The target was a phospholipid/glycerol acyltransferase from Prochlorococcus.

Target sequence: MPLLHREKKICLGVDPFWSRLAMVATQDIALNNFFRRRIVIGGENLPLSGSVVLAPTHRSRWDALMLTMAAGRRITNRDCRYMVTRSEMRGVQGWFLNRLGCFPIDQGRPSLTTLRYAVDLLISSQQLVVFPEGKINRLGEPVKLKKGLIRLAQLASNKGLEIKIVPVGLAYSDVIPKFYGSASICFSKPIIISRDFKQPTNDFNIELSKSMRSAEQSALLAVGRR

Starting minibinder: HDDDDDDFFDFDDDGMVIFILVSMQIVLVKQAADSDNPDEVLEKMKPFSAFIKYFAKNSSGKDSKILKIMLRIMESAMEYYEQKKQ

Backbone model:
């Protein structure tokens, strides 16, 4: 009973029609025709089953399309369930994102209701995406992590769930992606969060930040950038 | 400042949003042409047309002109399918 009410307040799930339309429009038409090359590195690191959280760097609005191409339903038979900023889920845009399985999170102060919903999805072996930086960071500054991901990991561990966090790096041949440019995505080895997760928050953030940055450097090299 | 940006559509320099919206319209129109059921077609077209109308109102210049053209195409298509319900 509380679960049904909680689900109605957070997300409508993945609508079959709108998700199929979005896949064709974003993948087969937009992504395929905008970039001349789309490079995937480390795809063998991407788990095909189990409770997975993808933790990408955030450098462009194209990041989600690239990640969906490399890890979404066509690759893993699982949709990428994006946890997005609450303000992005408003209005008409929110209407569509809600039907694509996206749901809101305040990464600075994530609500327990949202975190519980995310854990329910992980228990169902779904694939979540959290951009741990919380915003697009074009300046090349060090990766700074918001609290959303560590709080999700802690709650999942407290509920006896083992999860895999996959650090992901995204890069483009230009800082602001340009038509006919190149795009790349790199998956690092997963970080395992056991059922009795005891790692101090600072150590976890350092490990994740380093791995995300390393994946980003590999992606940058693939498109000819430092 | 971040709150306000998140509530409004703002076109970036790479043209991603227009590219995606055009792509979505193409797919939606193709699916409508393949359907035998006007009610199902209208059920999908109406939300998308509202989406285009929103972005047309919240954009300027070339982008706004493109979106207004897209909106007129969708409105004409919806009118056609409204008549086919009979």
């Amino acid at each position: 009973m509380p679960l049904l009410h909680r689900e109605k307040k957070i997300c409508l799930g993945v609508d079959p029609f709108w998700s199929r339309l979005a896949m064709v429009a974003t993948q087969d038409i937009a992504l395929n025709n905008f970039f001349r090359r789309r490079i995937v590195i480390g795809g063998e690191n991407l788990p095909l089953s189990g409770s997975v959280v993808l933790a990408p760097t955030h450098r462009s609005r194209w990041d989600a399309l690239m990640l969906t191409m490399a890890a979404g339903r066509r690759i893993t038979n699982r949709d990428c369930r994006y946890m997005v900023t609450r303000s992005e889920m408003r209005g008409v845009q929110g209407w569509f994102l809600n039907r694509l399985g996206c749901f809101p999170i305040d990464q600075g102060r994530p609500s327990l209701t949202t975190l519980r919903y995310a854990v329910d999805l992980l228990i169902s072996s779904q694939q979540l995406v959290v951009f741990p930086e919380g915003k697009i960071n074009r300046l090349g500054e060090p990766v700074k992590l918001k609290k959303g991901l560590i709080r999700l990991a802690q709650l999942a561990s407290n509920k006896g769930l083992e999860i895999k966090i996959v650090p992901v790096g995204l890069a483009y041949s230009d800082v602001i992606p340009k038509f006919y440019g190149s795009a790349s995505i790199c998956f690092s080895k997963p970080i395992i969060i056991s059922r009795d997760f005891k790692q101090p928050t600072n150590d976890f953030n350092i490990e994740l930040s380093k791995s995300m940055r390393s994946a980003e450097q590999s992606a940058l090299l693939a498109v000819g950038r430092r | 400042h971040d709150d306000d940006d998140d509530d409004f559509f703002d076109f970036d320099d790479d043209g991603m949003v227009i590219f995606i919206l055009v792509s979505m319209q193409i797919v939606l129109v193709k699916q409508a042409a393949d359907s035998d059921n006007p009610d199902e077609v209208l059920e999908k077209m109406k939300p998308f047309s509202a989406f285009i109308k929103y972005f047309a109102k919240n954009s300027s210049g070339k982008d706004s002109k493109i979106l207004k053209i897209m909106l007129r195409i969708m409105e004409s298509a919806m009118e056609y399918y409204e008549q086919k319900k009979q």

All structures and binding effects described here were computed, and none was tested by experiment.

The first variant, D6→Y + D7→T, is best thought of as neutral for predicted binding. In the binder's N-terminal loop, D6 had lain near the like charge of target E88, whereas tyrosine rested against target I136. Position 7 only grazed the target either way. Relieving the repulsion brought no net benefit, perhaps because binder Q31 and K44 lost contacts with target F17 and W18, respectively. The starting sequence remained the working design.

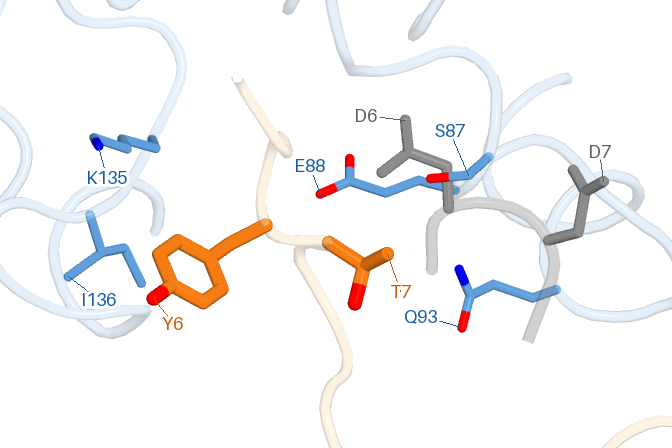
D6→Y + D7→T near target S87, E88 and I136, with old side chains gray, new ones orange and target residues blue. In every panel, a dashed line is a polar contact in that particular model; only those that persist from model to model count as bonds in the text.

In the D14→W + M16→D variant, the predicted hold on the target was weaker. Binder loop residue D14 had hydrogen-bonded to target W62, and M16, in the first helix, had lain against target R61 and W62. The variant could not be placed reliably, so its contacts were unknown. Losing a polar partner or putting charge in place of a greasy side chain could each have hurt. Neither swap was kept.

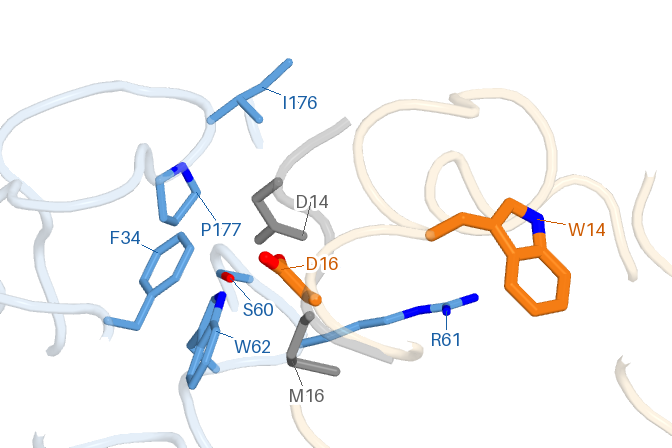
D14→W + M16→D laid onto the earlier pose, near target R61, W62 and P177.

Following F9→L, the binder was predicted to bind about as strongly as before. Neither side chain at this loop position touched the target consistently, and F9 stayed.

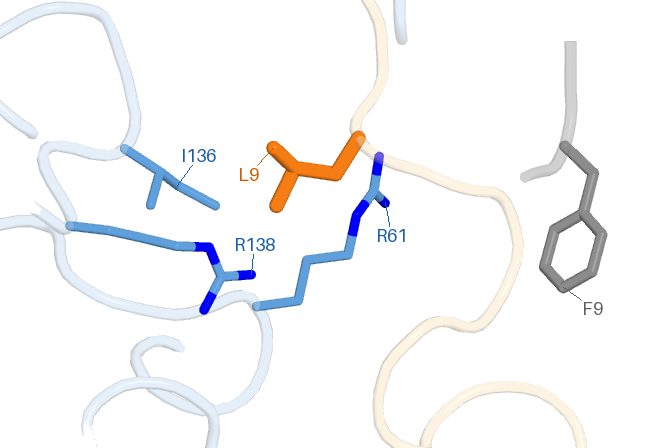
F9→L with target R61, I136 and R138.

H1→N also counted as neutral in the prediction. The binder's first residue had no lasting contact in either form, and the swap was dropped.

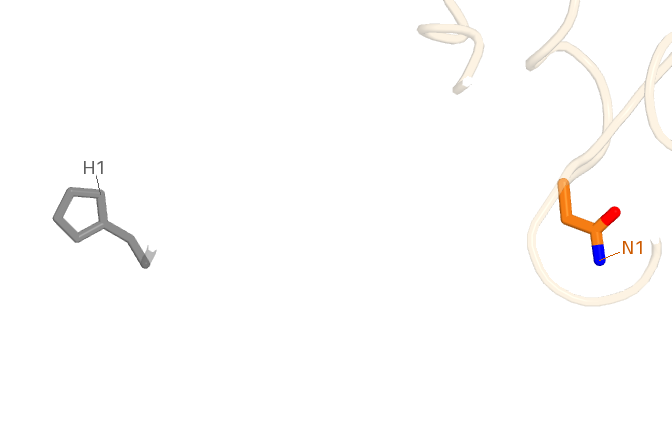
H1→N, with no target residue near enough to draw.

With V27→I, the modeled hold was essentially unchanged. Both side chains reached from the first helix to target L21, V24 and A25. This nonpolar patch apparently had room for an extra carbon without rewarding it, and valine was retained.

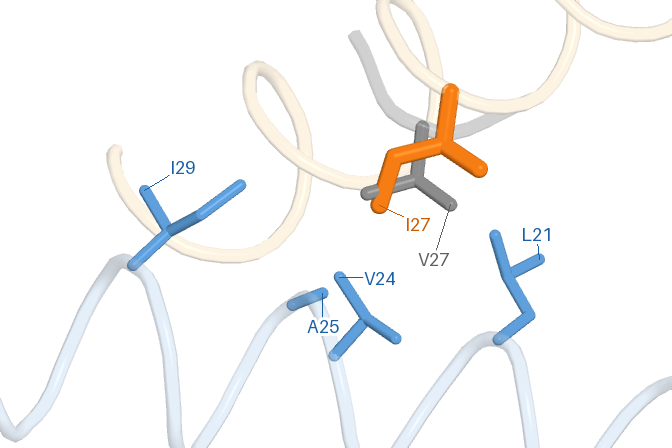
V27→I against target L21, V24 and A25.

After D7→F + F51→L, the binder was predicted to bind far more strongly. Loop residue D7 had only brushed target S87, and F7 found no stable partner. In the second helix, L51 met the same target residues as the phenylalanine had: V92, Q93 and F96. Nearby, binder P47 gained contact with F96, while binder D10 lost a backbone hydrogen bond to target R61. The smaller leucine may have let the helix settle more snugly, though the paired swaps could not be credited separately. This variant became the working design.

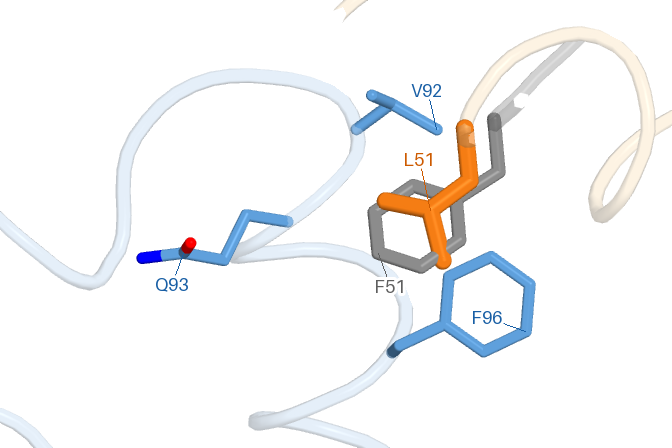
F51→L against target V92, Q93 and F96.

D13→A + Y54→E amounted to a neutral change in predicted binding. Binder loop position 13 traded a salt bridge with target R138 for nonpolar contact with target I176. In the second helix, E54 kept the tyrosine's contact with target V92, reached G91, and hydrogen-bonded to the backbone of V92 and Q93. Gains and losses may have canceled, and neither swap was carried forward.

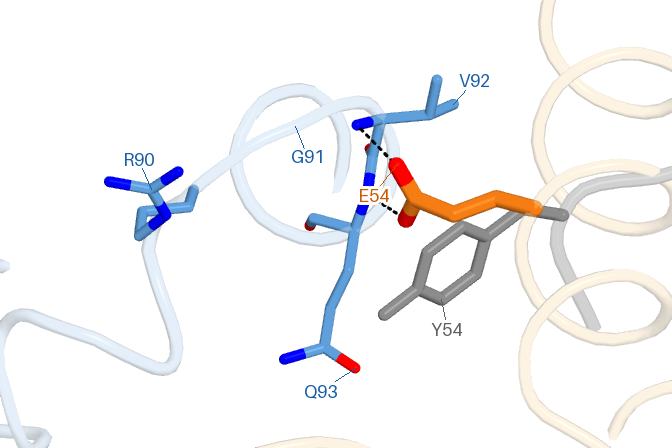
Y54→E beside target G91, V92 and Q93.

In the Q31→L variant, the computed hold was stronger. Both glutamine and leucine leaned from the first helix onto target F17. A hydrocarbon side chain probably suited that aromatic ring better than an amide, which is costly to strip of water. L31 joined the working design.

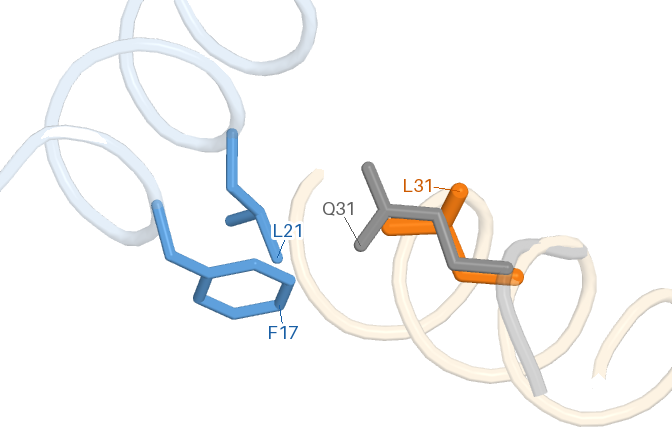
Q31→L beside target F17 and L21.

Following D5→S + F19→Y, predicted binding stayed about level. Serine removed a loop charge near target E88 but made no steady contact itself. F19, in the first helix, had nestled among target A30, N33, F34, W62 and F179, whereas tyrosine kept only A30 and F34. Binder D13 gained a hydrogen bond to the backbone of target R61, possibly compensating. The working design stood.

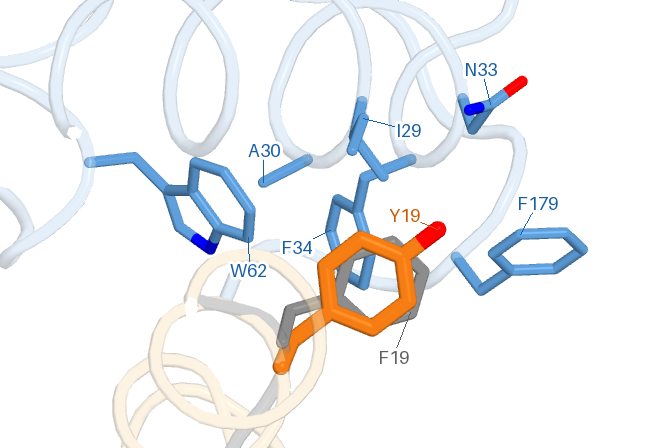
F19→Y among target A30, N33, F34, W62 and F179.

Think of F11→R + M24→F as another neutral pair in the modeling. Binder F11 had skimmed target R61, R11 had no settled contact, and neighboring D12 lost its salt bridge to R61. In the first helix, F24 preserved the methionine's contacts with target L21 and A25 but exchanged F96 for A22. The ring seemed to be accommodated without advantage, and both swaps were set aside.

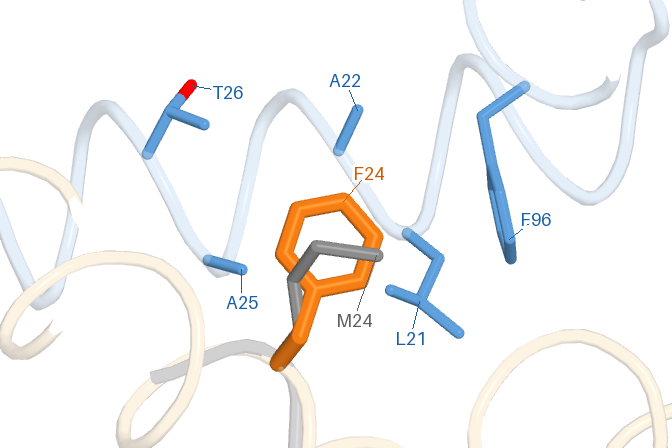
M24→F among target L21, A22, A25 and F96.

With P47→A, the predicted hold was weaker. Proline, in the second helix, had lain against target W18, W95 and F96. Alanine still touched the tryptophans but missed F96, which binder M24 also ceased to contact. Proline rings pack well against aromatic faces, and a methyl group probably left this cluster underfilled. P47 stayed.

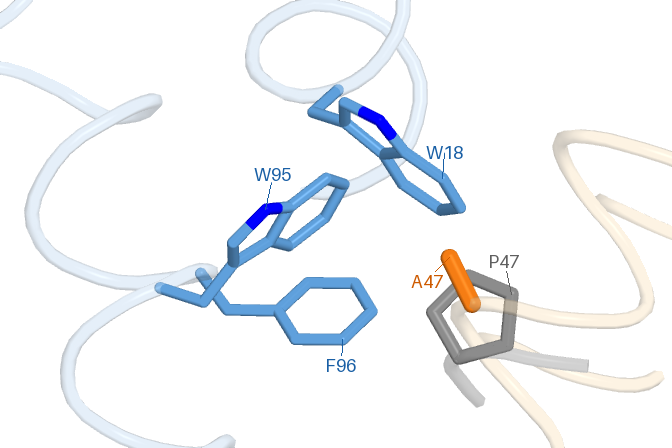
P47→A against target W18, W95 and F96.

After D12→K + L51→T, the binder was expected to bind far more weakly. Reversing the charge at loop position 12 removed a salt bridge with target R61. T51 still touched target V92 and F96 but no longer Q93, and binder P47 lost F96. A short, polar side chain plausibly suited this greasy site poorly, although the charge reversal may have contributed. The pair was discarded.

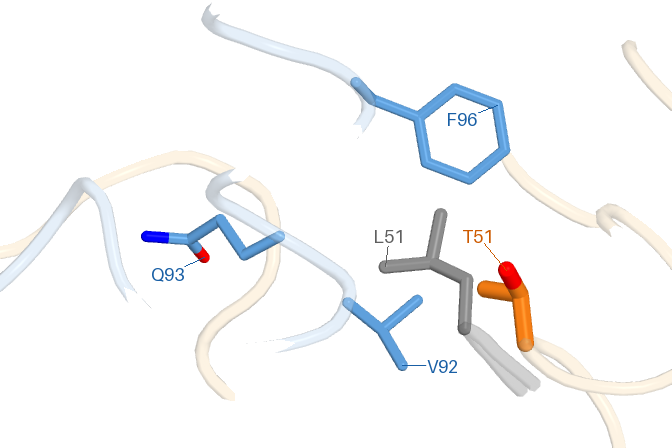
L51→T against target V92, Q93 and F96.

D10→S + F19→Y proved neutral for predicted binding. Binder loop position 10 kept a hydrogen bond to target R61 through its backbone, which needs no particular side chain. Y19 again retained only target A30 and F34, so the broader contacts of phenylalanine appeared dispensable. Neither swap was adopted.

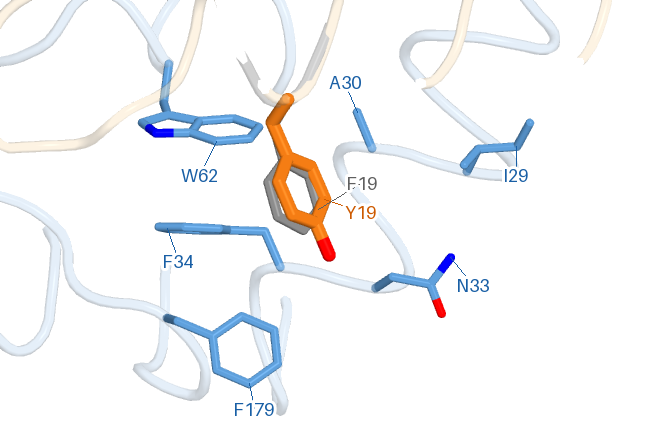
F19→Y near target I29, A30, N33 and F34.

In the F11→K + K44→H variant, the modeled hold was stronger. Loop position 11 only grazed target R61 before and after. In the second helix, histidine met target F17 and W18, as lysine had. A flat, largely uncharged ring may have suited those aromatics better, but the unchanged contacts did not explain the gain or show which swap caused it. Both entered the working design.

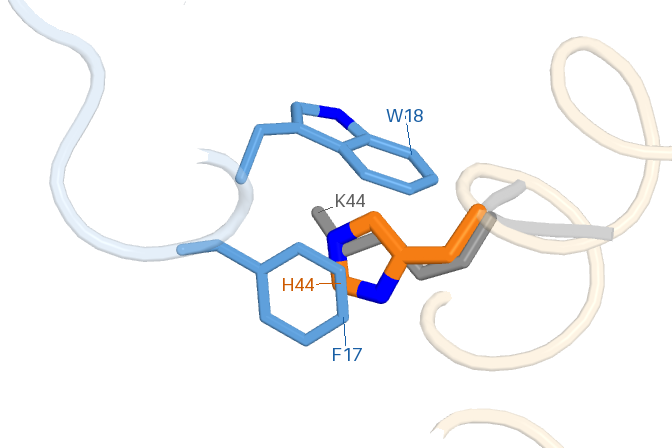
K44→H beside target F17 and W18.

Following L51→M, the binder was predicted to bind more weakly. Both side chains touched target V92 and F96, so the contacts gave no explanation. Leucine's compact shape may have fitted better than the longer, more flexible methionine, and L51 was retained.

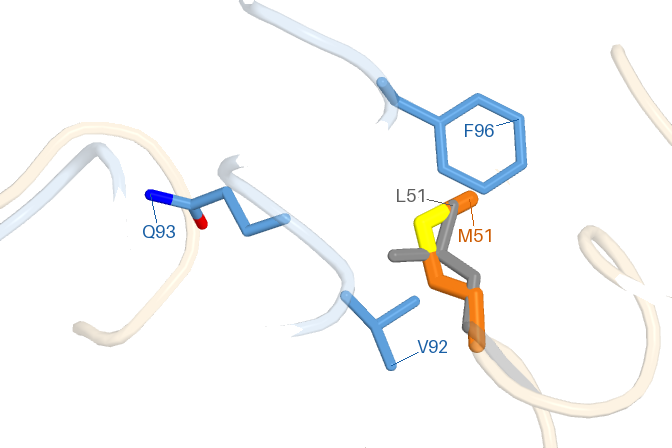
L51→M against target V92, Q93 and F96.

S23→T + M24→F came out neutral in predicted binding. In the first helix, T23 kept the serine's contacts with target A25 and I29, added A30, and hydrogen-bonded to the backbone of A25. F24 kept target L21 and A25, gaining A22 and T26 at the expense of F96. Elsewhere, binder D3 formed a salt bridge with target K146, while binder F19 gained target W62 but lost N33 and F179. The rearrangement brought no clear advantage and was not kept.

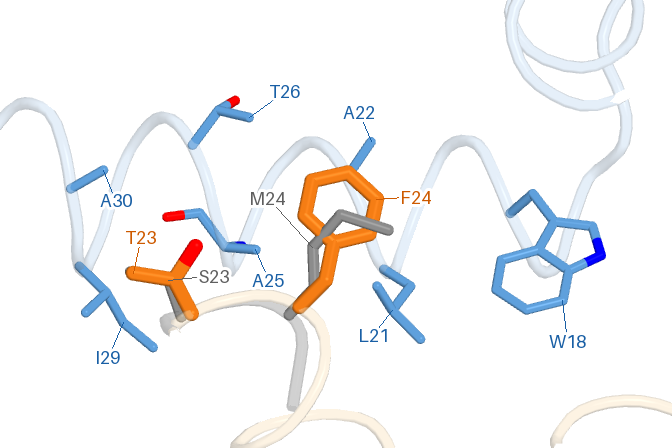
S23→T + M24→F among target L21, A22, A25, T26, I29 and A30.

The best design overall carried D7→F, F11→K, Q31→L, K44→H and F51→L. It was predicted to bind far better than the starting minibinder, with a confidently modeled interface.

Final sequence: HDDDDDFFFDKDDDGMVIFILVSMQIVLVKLAADSDNPDEVLEHMKPFSALIKYFAKNSSGKDSKILKIMLRIMESAMEYYEQKKQ

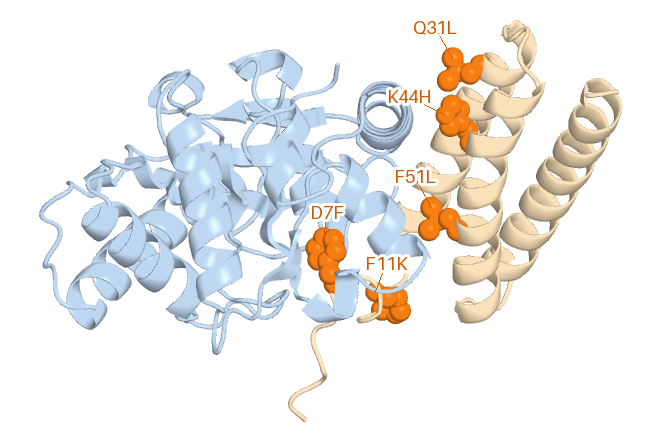
The final complex, with the target pale blue, the binder pale orange and side chains that differ from the start as orange spheres.

Against this target, the predictions favored two helices presenting well-fitted, mostly nonpolar side chains. Along the binder's first helix, M16 covered target R61 and W62, F19 lay by F34, and I20 met L65. Binder S23, M24, V27 and L28 lined the target stretch from F17 to I29. Modest enlargements at binder positions 19, 23, 24 and 27 were tolerated without clear benefit.

The clearest predicted preferences lay opposite the target's aromatic residues: leucine over glutamine at binder position 31 against F17, proline over alanine at 47 against W95 and F96, and leucine over methionine at 51 against V92 and F96. Histidine at 44, facing target F17 and W18, was favored only as part of a pair.

In the binder's loop, D12 and D14 ended in salt bridges with target R138 and R61, respectively, while most other loop swaps came with little predicted change. The predictions argued for keeping those acids and M16, and for avoiding a small polar residue at 51, though each of these cautions rested on paired swaps. Extra bulk or added hydrogen bonds did not by themselves promise tighter predicted binding.